A protein surface rich in lysine and arginine poses a twofold problem: these side chains end in positive charges, but their stems are hydrocarbon, and a binder must accommodate both. The site considered here, on UPF0201 protein DRJ21_01740 from the TACK group, mixes such residues with nonpolar ones across helices and loops.

Target sequence: MKMLKVIVEAEVKPTEDIEKVKKAILNVFEPSEIKIEDRMGRKFVIAVGVGANCLLKLHSLLRREQILDAARKMMKRWSMQDKVIFFLNKQAAFMGHLSFCLPERESPLGPIRFEISCKNSKEVIDWLAPPTSRGKPLFEREPPK

Starting binder, 63 residues: MTKREQIIALYEELDEDGKDDIEWYIGFVKPGPDPLEKASDEELEKILAYAQEYVEAYRRAQQ

In silico complex, binder last:
């Protein structure tokens, strides 16, 4: 039985401050480890967390910003049985807000990419972004292990 | 009523978004064509339980 493993990454474009990119990630995620990687001349901030606790900030923000419906649709779009994948707008995250985006074309600075490795993606999606009626969750699940 | 019939009845109560969610869950439990026809009894139990909980929550939200 494997705990959730979460990898959050964002490219640092040549025009960007690496510390601002780090802040954008930290505004929406609680990693246990954060590092900088150089990939063929492109710099990336890579943040890693284990277990549902690293996602508690995201869980709260999804509700405060009343975007569960949009989040659910975006999370369902790229997920597989053992992975939840979604993308956030980097500038919105820097400002402390959540804005879901597509992996390409929506932001010249590139997105923040979340990849959650899990046993059951449905349980993760239902926990983070349950279905809603008029912006209110139909149910609230327990955090997945 | 059979489990398949119960699932279908619950599904039909939902709006478009709810129907999409039930279909998504069914495909998660039993991938491929004709999932309700091909699902085992155990798989149908999982689907029915999810649909029951979903529709109960949906009904409360409509009040």
């Amino acid at each position: 039985m494997k705990m959730l493993k979460v990898i959050v990454e964002a490219e640092v474009k040549p025009t960007e401050d690496i510390e601002k990119v780090k802040k954008a990630i930290l505004n929406v995620f609680e990693p246990s480890e954060i590092k900088i990687e150089d990939r063929m001349g492109r710099k990336f901030v890579i943040a890693v967390g284990v277990g549902a606790n690293c996602l508690l900030k995201l869980h709260s923000l999804l509700r405060r910003e009343q975007i569960l419906d949009a989040a659910r649709k975006m999370m369902k779009r790229w997920s597989m049985q053992d992975k939840v994948i979604f993308f956030l707008n980097k500038q919105a995250a820097f400002m402390g807000h959540l804005s879901f985006c597509l992996p390409e074309r929506e932001s010249p600075l590139g997105p923040i990419r979340f990849e959650i490795s899990c046993k059951n993606s449905k349980e993760v999606i239902d926990w983070l972004a349950p279905p809603t009626s008029r912006g209110k969750p139909l149910f609230e699940r327990e955090p997945p292990k | 009523m059979t489990k398949r019939e119960q699932i279908i009845a619950l599904y039909e109560e939902l709006d478009e978004d709810g129907k999409d969610d039930i279909e998504w869950y069914i495909g998660f439990v039993k991938p491929g064509p004709d999932p309700l026809e091909k699902a085992s009894d155990e798989e149908l139990e999982k689907i029915l339980a999810y649909a029951q909980e979903y529709v109960e929550a949906y009904r409360r939200a409509q009040q």

Binder helix 2 initially sets D21 against target R72 and K76, with W24, Y25 and F28 packing nearby. On helix 3, E53 pairs with target R141, while Y54 and A57 meet the loop around target L138. All structures and binding effects below are computed predictions, not experimental findings. Each variant is made from, and compared with, the best design so far, called the reference.

## Variant 1: positions 17, 50 and 62

The binder receives D to I at position 17, Y to H at position 50 and Q to I at position 62. Predicted binding is essentially unchanged. On helix 3, Y50 only grazes target R72, D126 and R141, whereas H50 packs against and hydrogen bonds to K122. Binder W24 and F28 lose their hold on that lysine, however, so gains and losses may cancel. Neither isoleucine makes appreciable contact, and nothing is kept.

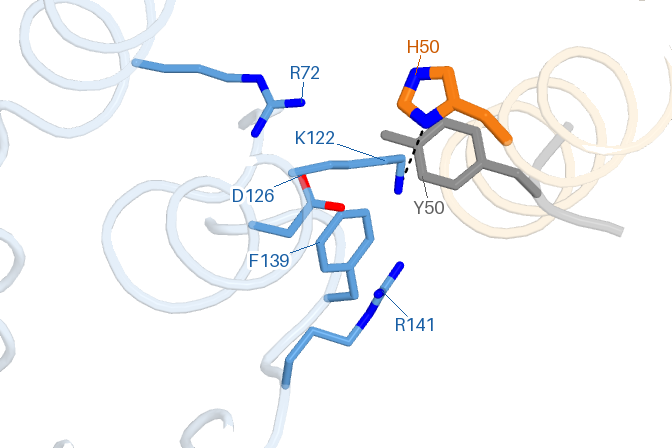
Y to H at position 50 near target R72, K122, D126 and R141, with the old side chain gray, the new one orange and target residues blue. These views use one predicted model apiece and draw its polar contacts as dashes; only those that persist from model to model count as bonds in the text.

## Variant 2: positions 38, 50 and 58

K to Q at position 38, Y to H at position 50 and Y to W at position 58 together rank better. H50 again bonds to target K122, and now binder E53 also forms a salt bridge with it, though close to the like charge of target D126. Q38 lies in a loop without steady contact, and W58, on helix 3, just brushes target L138. Better pairing of K122 may help, but no single replacement can be credited. All three enter the reference.

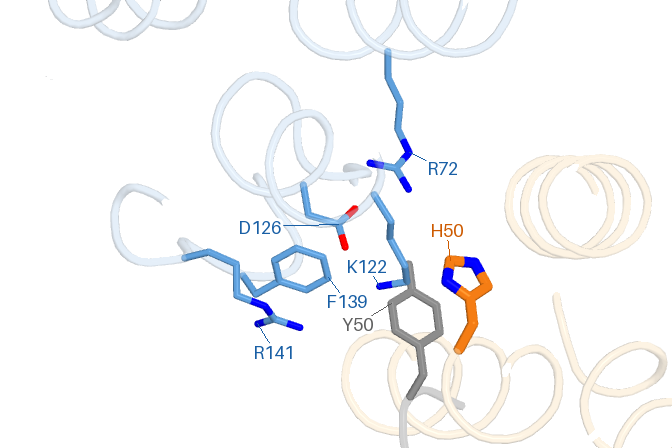
Y to H at position 50, with target R72, K122, D126 and R141.

## Variant 3: position 57

With A to I at position 57, predicted binding is weaker. This helix 3 residue now reaches target F139 as well as L138, but the hydrogen bond from binder H50 to target K122 disappears. Isoleucine branches next to the backbone, and that stiff bulk may nudge the helix out of place. Alanine stays.

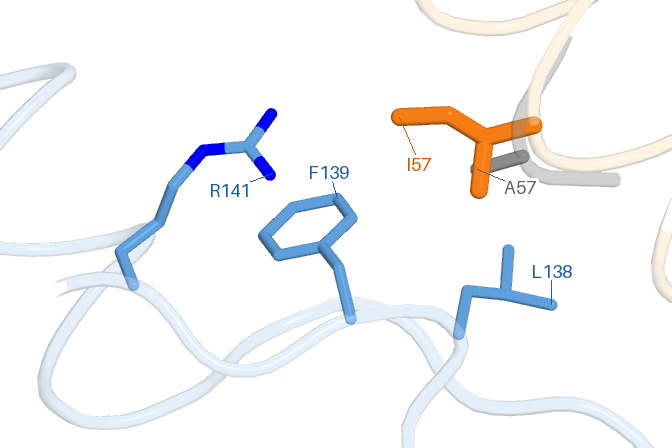
A to I at position 57, beside target L138, F139 and R141.

## Variant 4: positions 53 and 61

E to D at position 53 and A to L at position 61, both on helix 3, leave the ranking about level. The shorter aspartate gives up the salt bridges to target K122 and R141, along with the close approach to D126, while L61 gains packing against L138. These effects may offset each other, or all be small. The reference stands.

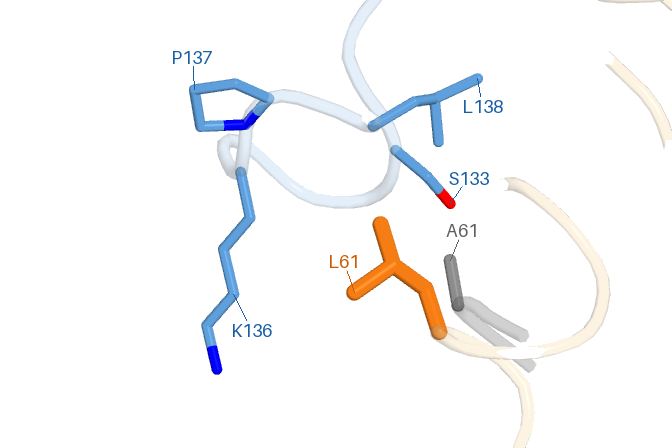
A to L at position 61, near target S133, P137 and L138.

## Variant 5: positions 17 and 52

Combining D to N at position 17 with Q to E at position 52 is predicted to boost binding. Neither position, on helices 2 and 3 respectively, touches the target steadily before or after, so the contacts do not explain the gain. Both replacements are carried forward.

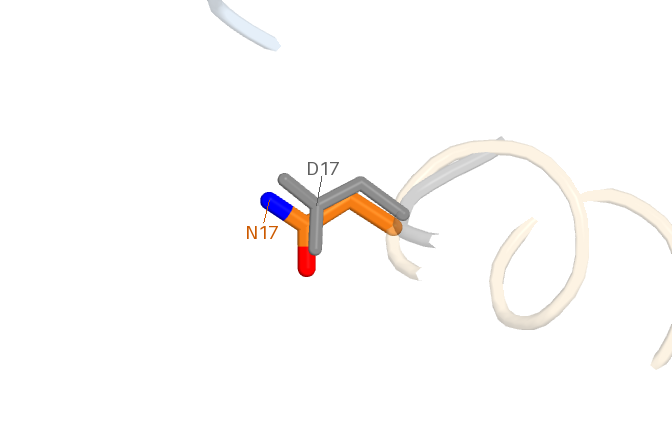
D to N at position 17, with no target residue close enough to be drawn.

## Variant 6: positions 24, 50 and 57

A variant with W to D at position 24, H to F at position 50 and A to E at position 57 is far less likely to bind, by the model. No reliable complex emerges. In the reference, W24 covers target K76 and I125, which a small, charged aspartate could hardly do, and H50 makes a hydrogen bond to K122 that a phenylalanine side chain cannot. The glutamate also puts charge where A57 meets target L138. The causes cannot be separated, and all three are discarded.

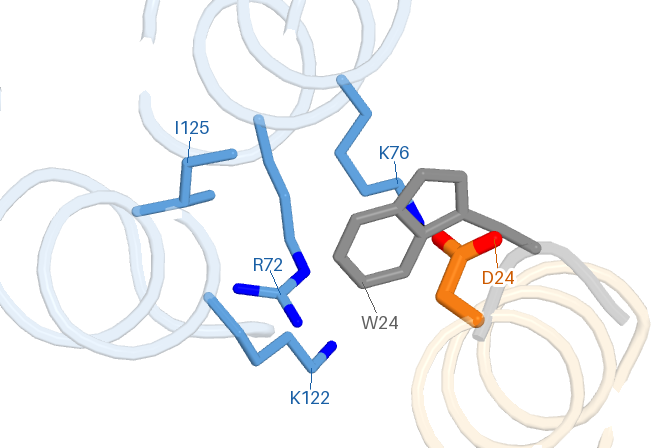
W to D at position 24, with target R72, K76, K122 and I125.

## Variant 7: positions 24, 53 and 57

W to K at position 24, E to R at position 53 and A to E at position 57 rank far worse. The binder's placement is again uncertain. Lysine replaces the ring lying on target K76, and arginine replaces the acid paired with target R141, so repulsion is plausible at both places. The reference is retained.

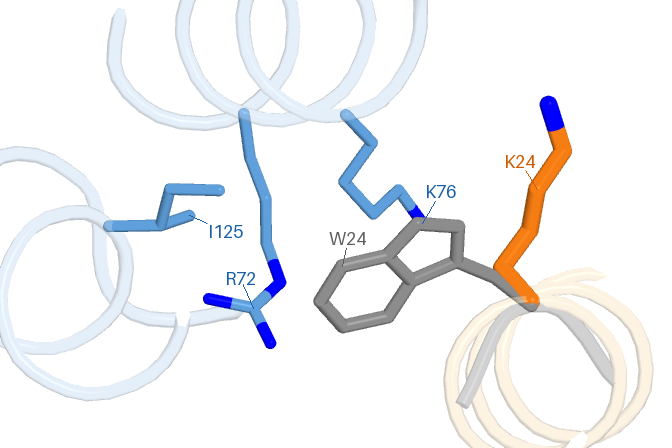
W to K at position 24, laid onto the earlier design's pose, with target R72, K76 and I125.

## Variant 8: positions 20 and 28

On helix 2, D to S at position 20 and F to H at position 28 give a design that is inferior by the score. Serine forfeits the salt bridge from D20 to target K76. F28 packs against target M80 and Q81, with a backbone hydrogen bond to the latter; H28 leaves M80 and lies against Q81, S121 and K122, hydrogen bonding to S121. The lost charge pair, the lost nonpolar contact or both could be responsible. Neither replacement is kept.

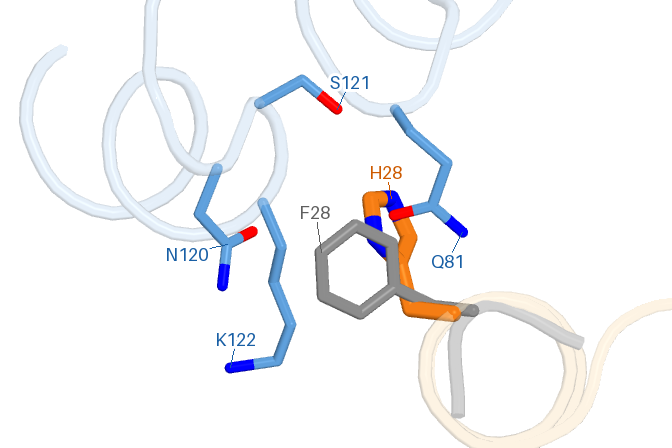
F to H at position 28, with the old binder laid onto the new pose, near target Q81, S121 and K122.

## Variant 9: position 28

For F to L at position 28 alone, predicted binding is much stronger. Leucine loses the backbone hydrogen bond to target Q81 but packs along S79, M80 and Q81. One helical turn away, binder W24 gains a hydrogen bond to S79 and regains its packing on K122. A smaller aliphatic side chain probably lets helix 2 settle more snugly against this loop. The variant becomes the reference.

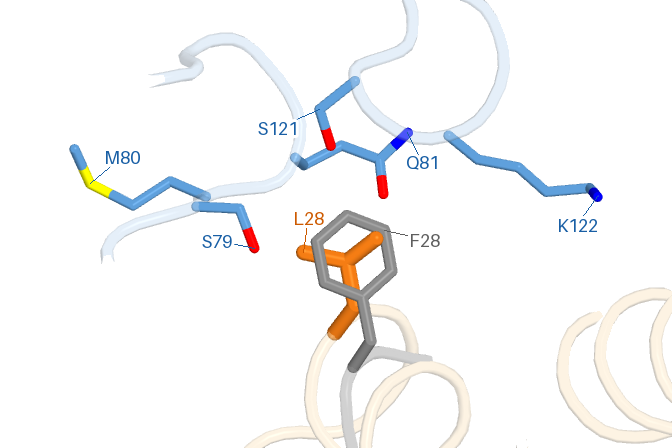
F to L at position 28, beside target S79, M80 and Q81.

## Variant 10: positions 20 and 21

D to E at position 20 together with D to E at position 21 is predicted to diminish binding. The salt bridges persist, from position 20 to target K76 and from position 21 to R72 and K76, but binder H50 loses its hydrogen bond to target K122. The longer side chains may preserve their pairings by shifting the binder. Both aspartates remain.

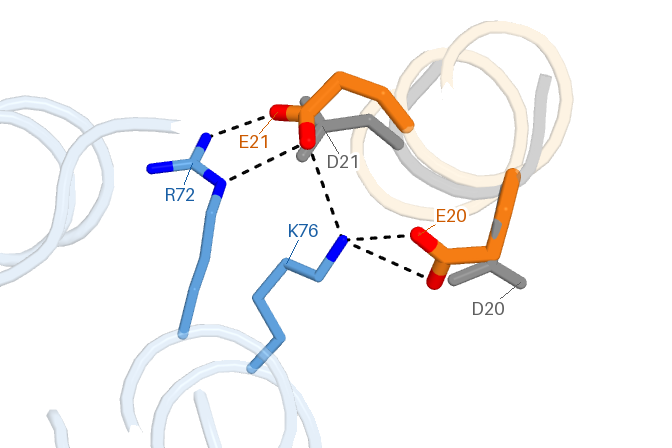
D to E at positions 20 and 21, with target R72 and K76.

## Variant 11: position 53

E to Q at position 53 makes little difference to the ranking. The neutral amide exchanges salt bridges with target K122 and R141 for a hydrogen bond to K122, and removes the like charge near D126. Attraction and repulsion may roughly balance here, consistent with variant 4. The reference keeps E53.

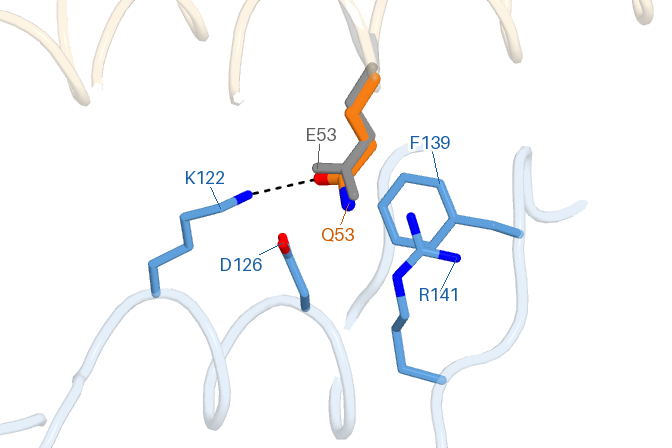
E to Q at position 53, among target K122, D126 and R141.

## Variant 12: position 28

After L to I at position 28, the binder is about as likely to bind, by the model. Isoleucine rests on the same target residues, S79, M80 and Q81, suggesting that size and aliphatic character matter more here than branching. Leucine is retained.

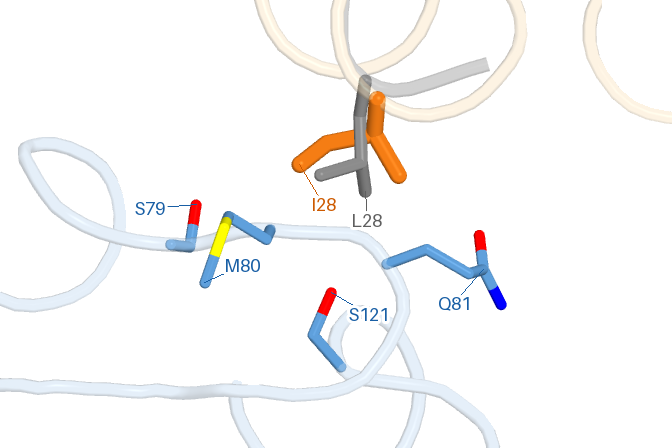
L to I at position 28, beside target S79, M80 and Q81.

## Variant 13: position 57

A to E at position 57 leaves predicted binding much as it was. Glutamate adds target F139 to the L138 contact, as isoleucine did, but its more flexible stem may fit without disturbing the helix. Although the reference has since changed, this suggests that the other replacements caused the losses in variants 6 and 7. Alanine stays.

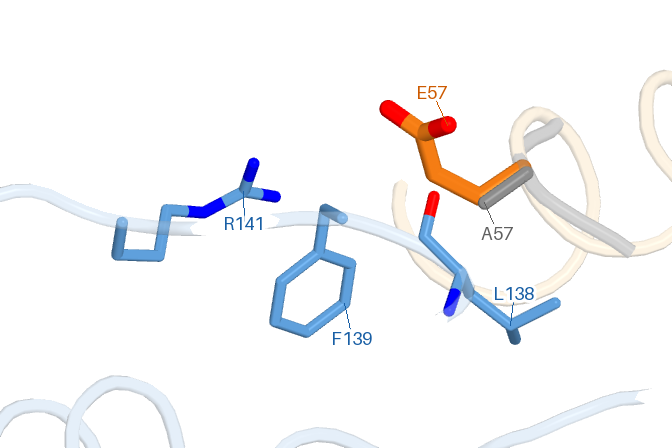
A to E at position 57, beside target L138, F139 and R141.

## Variant 14: position 21

The single replacement D to F at position 21 is far inferior by the score. The model finds no dependable binding arrangement. D21 pairs with both target R72 and K76, and a bulky, uncharged ring can balance neither, so this carboxylate appears to anchor helix 2. It is kept.

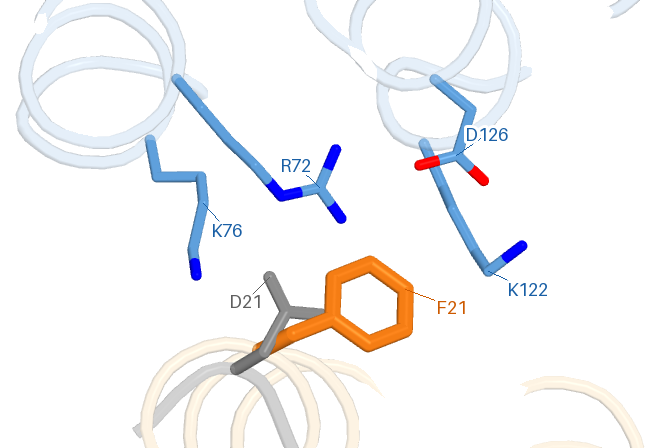
D to F at position 21, with target R72, K76, K122 and D126.

## Variant 15: positions 25 and 58

Y to F at position 25 and W to F at position 58 rank worse. On helix 2, F25 packs against target K122 as Y25 does, and position 58 still only skims L138. The contacts offer no explanation, and neither replacement is adopted.

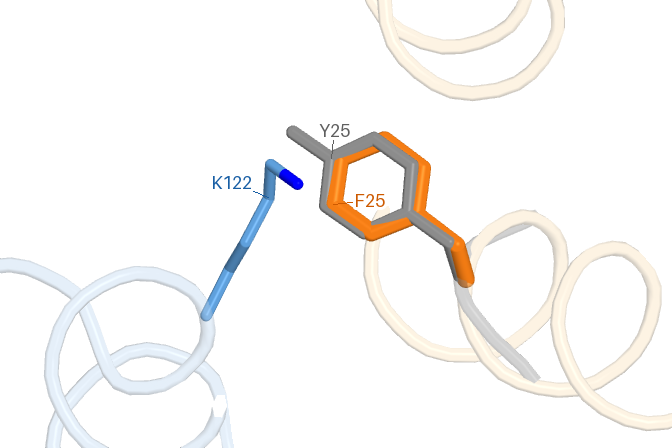
Y to F at position 25, beside target K122.

## Variant 16: positions 28, 57 and 61

With L to Y at position 28, A to I at position 57 and A to G at position 61, predicted binding is far weaker. The complex cannot be modelled with confidence. Tyrosine restores a large ring by target M80, and isoleucine repeats an unfavorable replacement by L138. Glycine may loosen helix 3 where the backbone of A61 hydrogen bonds to target R134. Any of these could contribute, and none is kept.

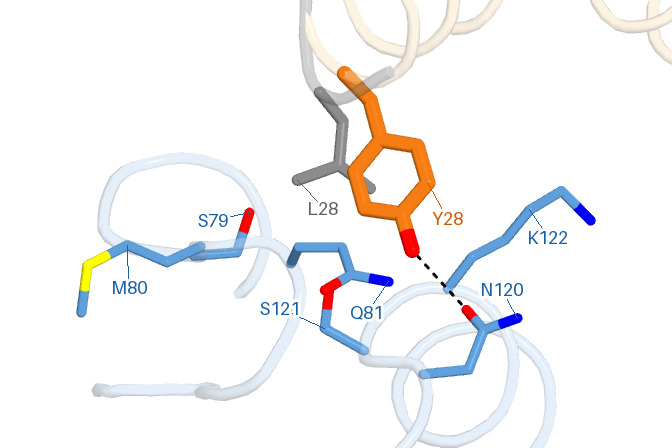
L to Y at position 28, near target S79, M80, Q81 and K122.

## What the site favors

The best design is variant 9, which ranks far better than the start and has a confidently predicted interface. It carries N17, L28, Q38, H50, E52 and W58.

Final sequence: MTKREQIIALYEELDENGKDDIEWYIGLVKPGPDPLEQASDEELEKILAHAEEYVEAWRRAQQ

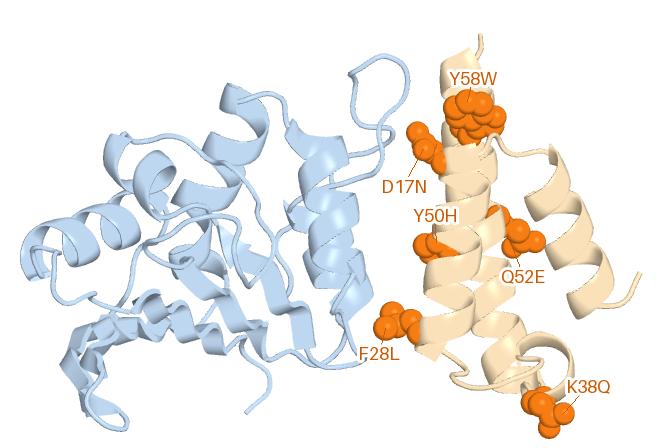
The final complex, with the target pale blue, the binder pale orange and side chains that differ from the start as orange spheres.

On binder helix 2, the predictions favor short acids at positions 20 and 21, facing target K76 and R72, with the clearest evidence for D21. They favor leucine or isoleucine at position 28, against target S79 to Q81. W24 spans target K76, K122 and I125 and bonds to S79, while Y25 rests on K122, though neither was replaced alone.

On helix 3, the preferred design offers target K122 a hydrogen bond from H50 and covers P131 and L138 with Y54, which was never varied. Position 53 accepts glutamate or glutamine, position 57 accepts alanine or glutamate, and A61 contributes a backbone hydrogen bond to target R134.

The predictions argue against a bulky nonpolar residue at position 21, rings at position 28, isoleucine at position 57 and lengthening both aspartates together. Less certainly, since these came in combinations, they disfavor a charged residue at position 24 and a positive one at position 53.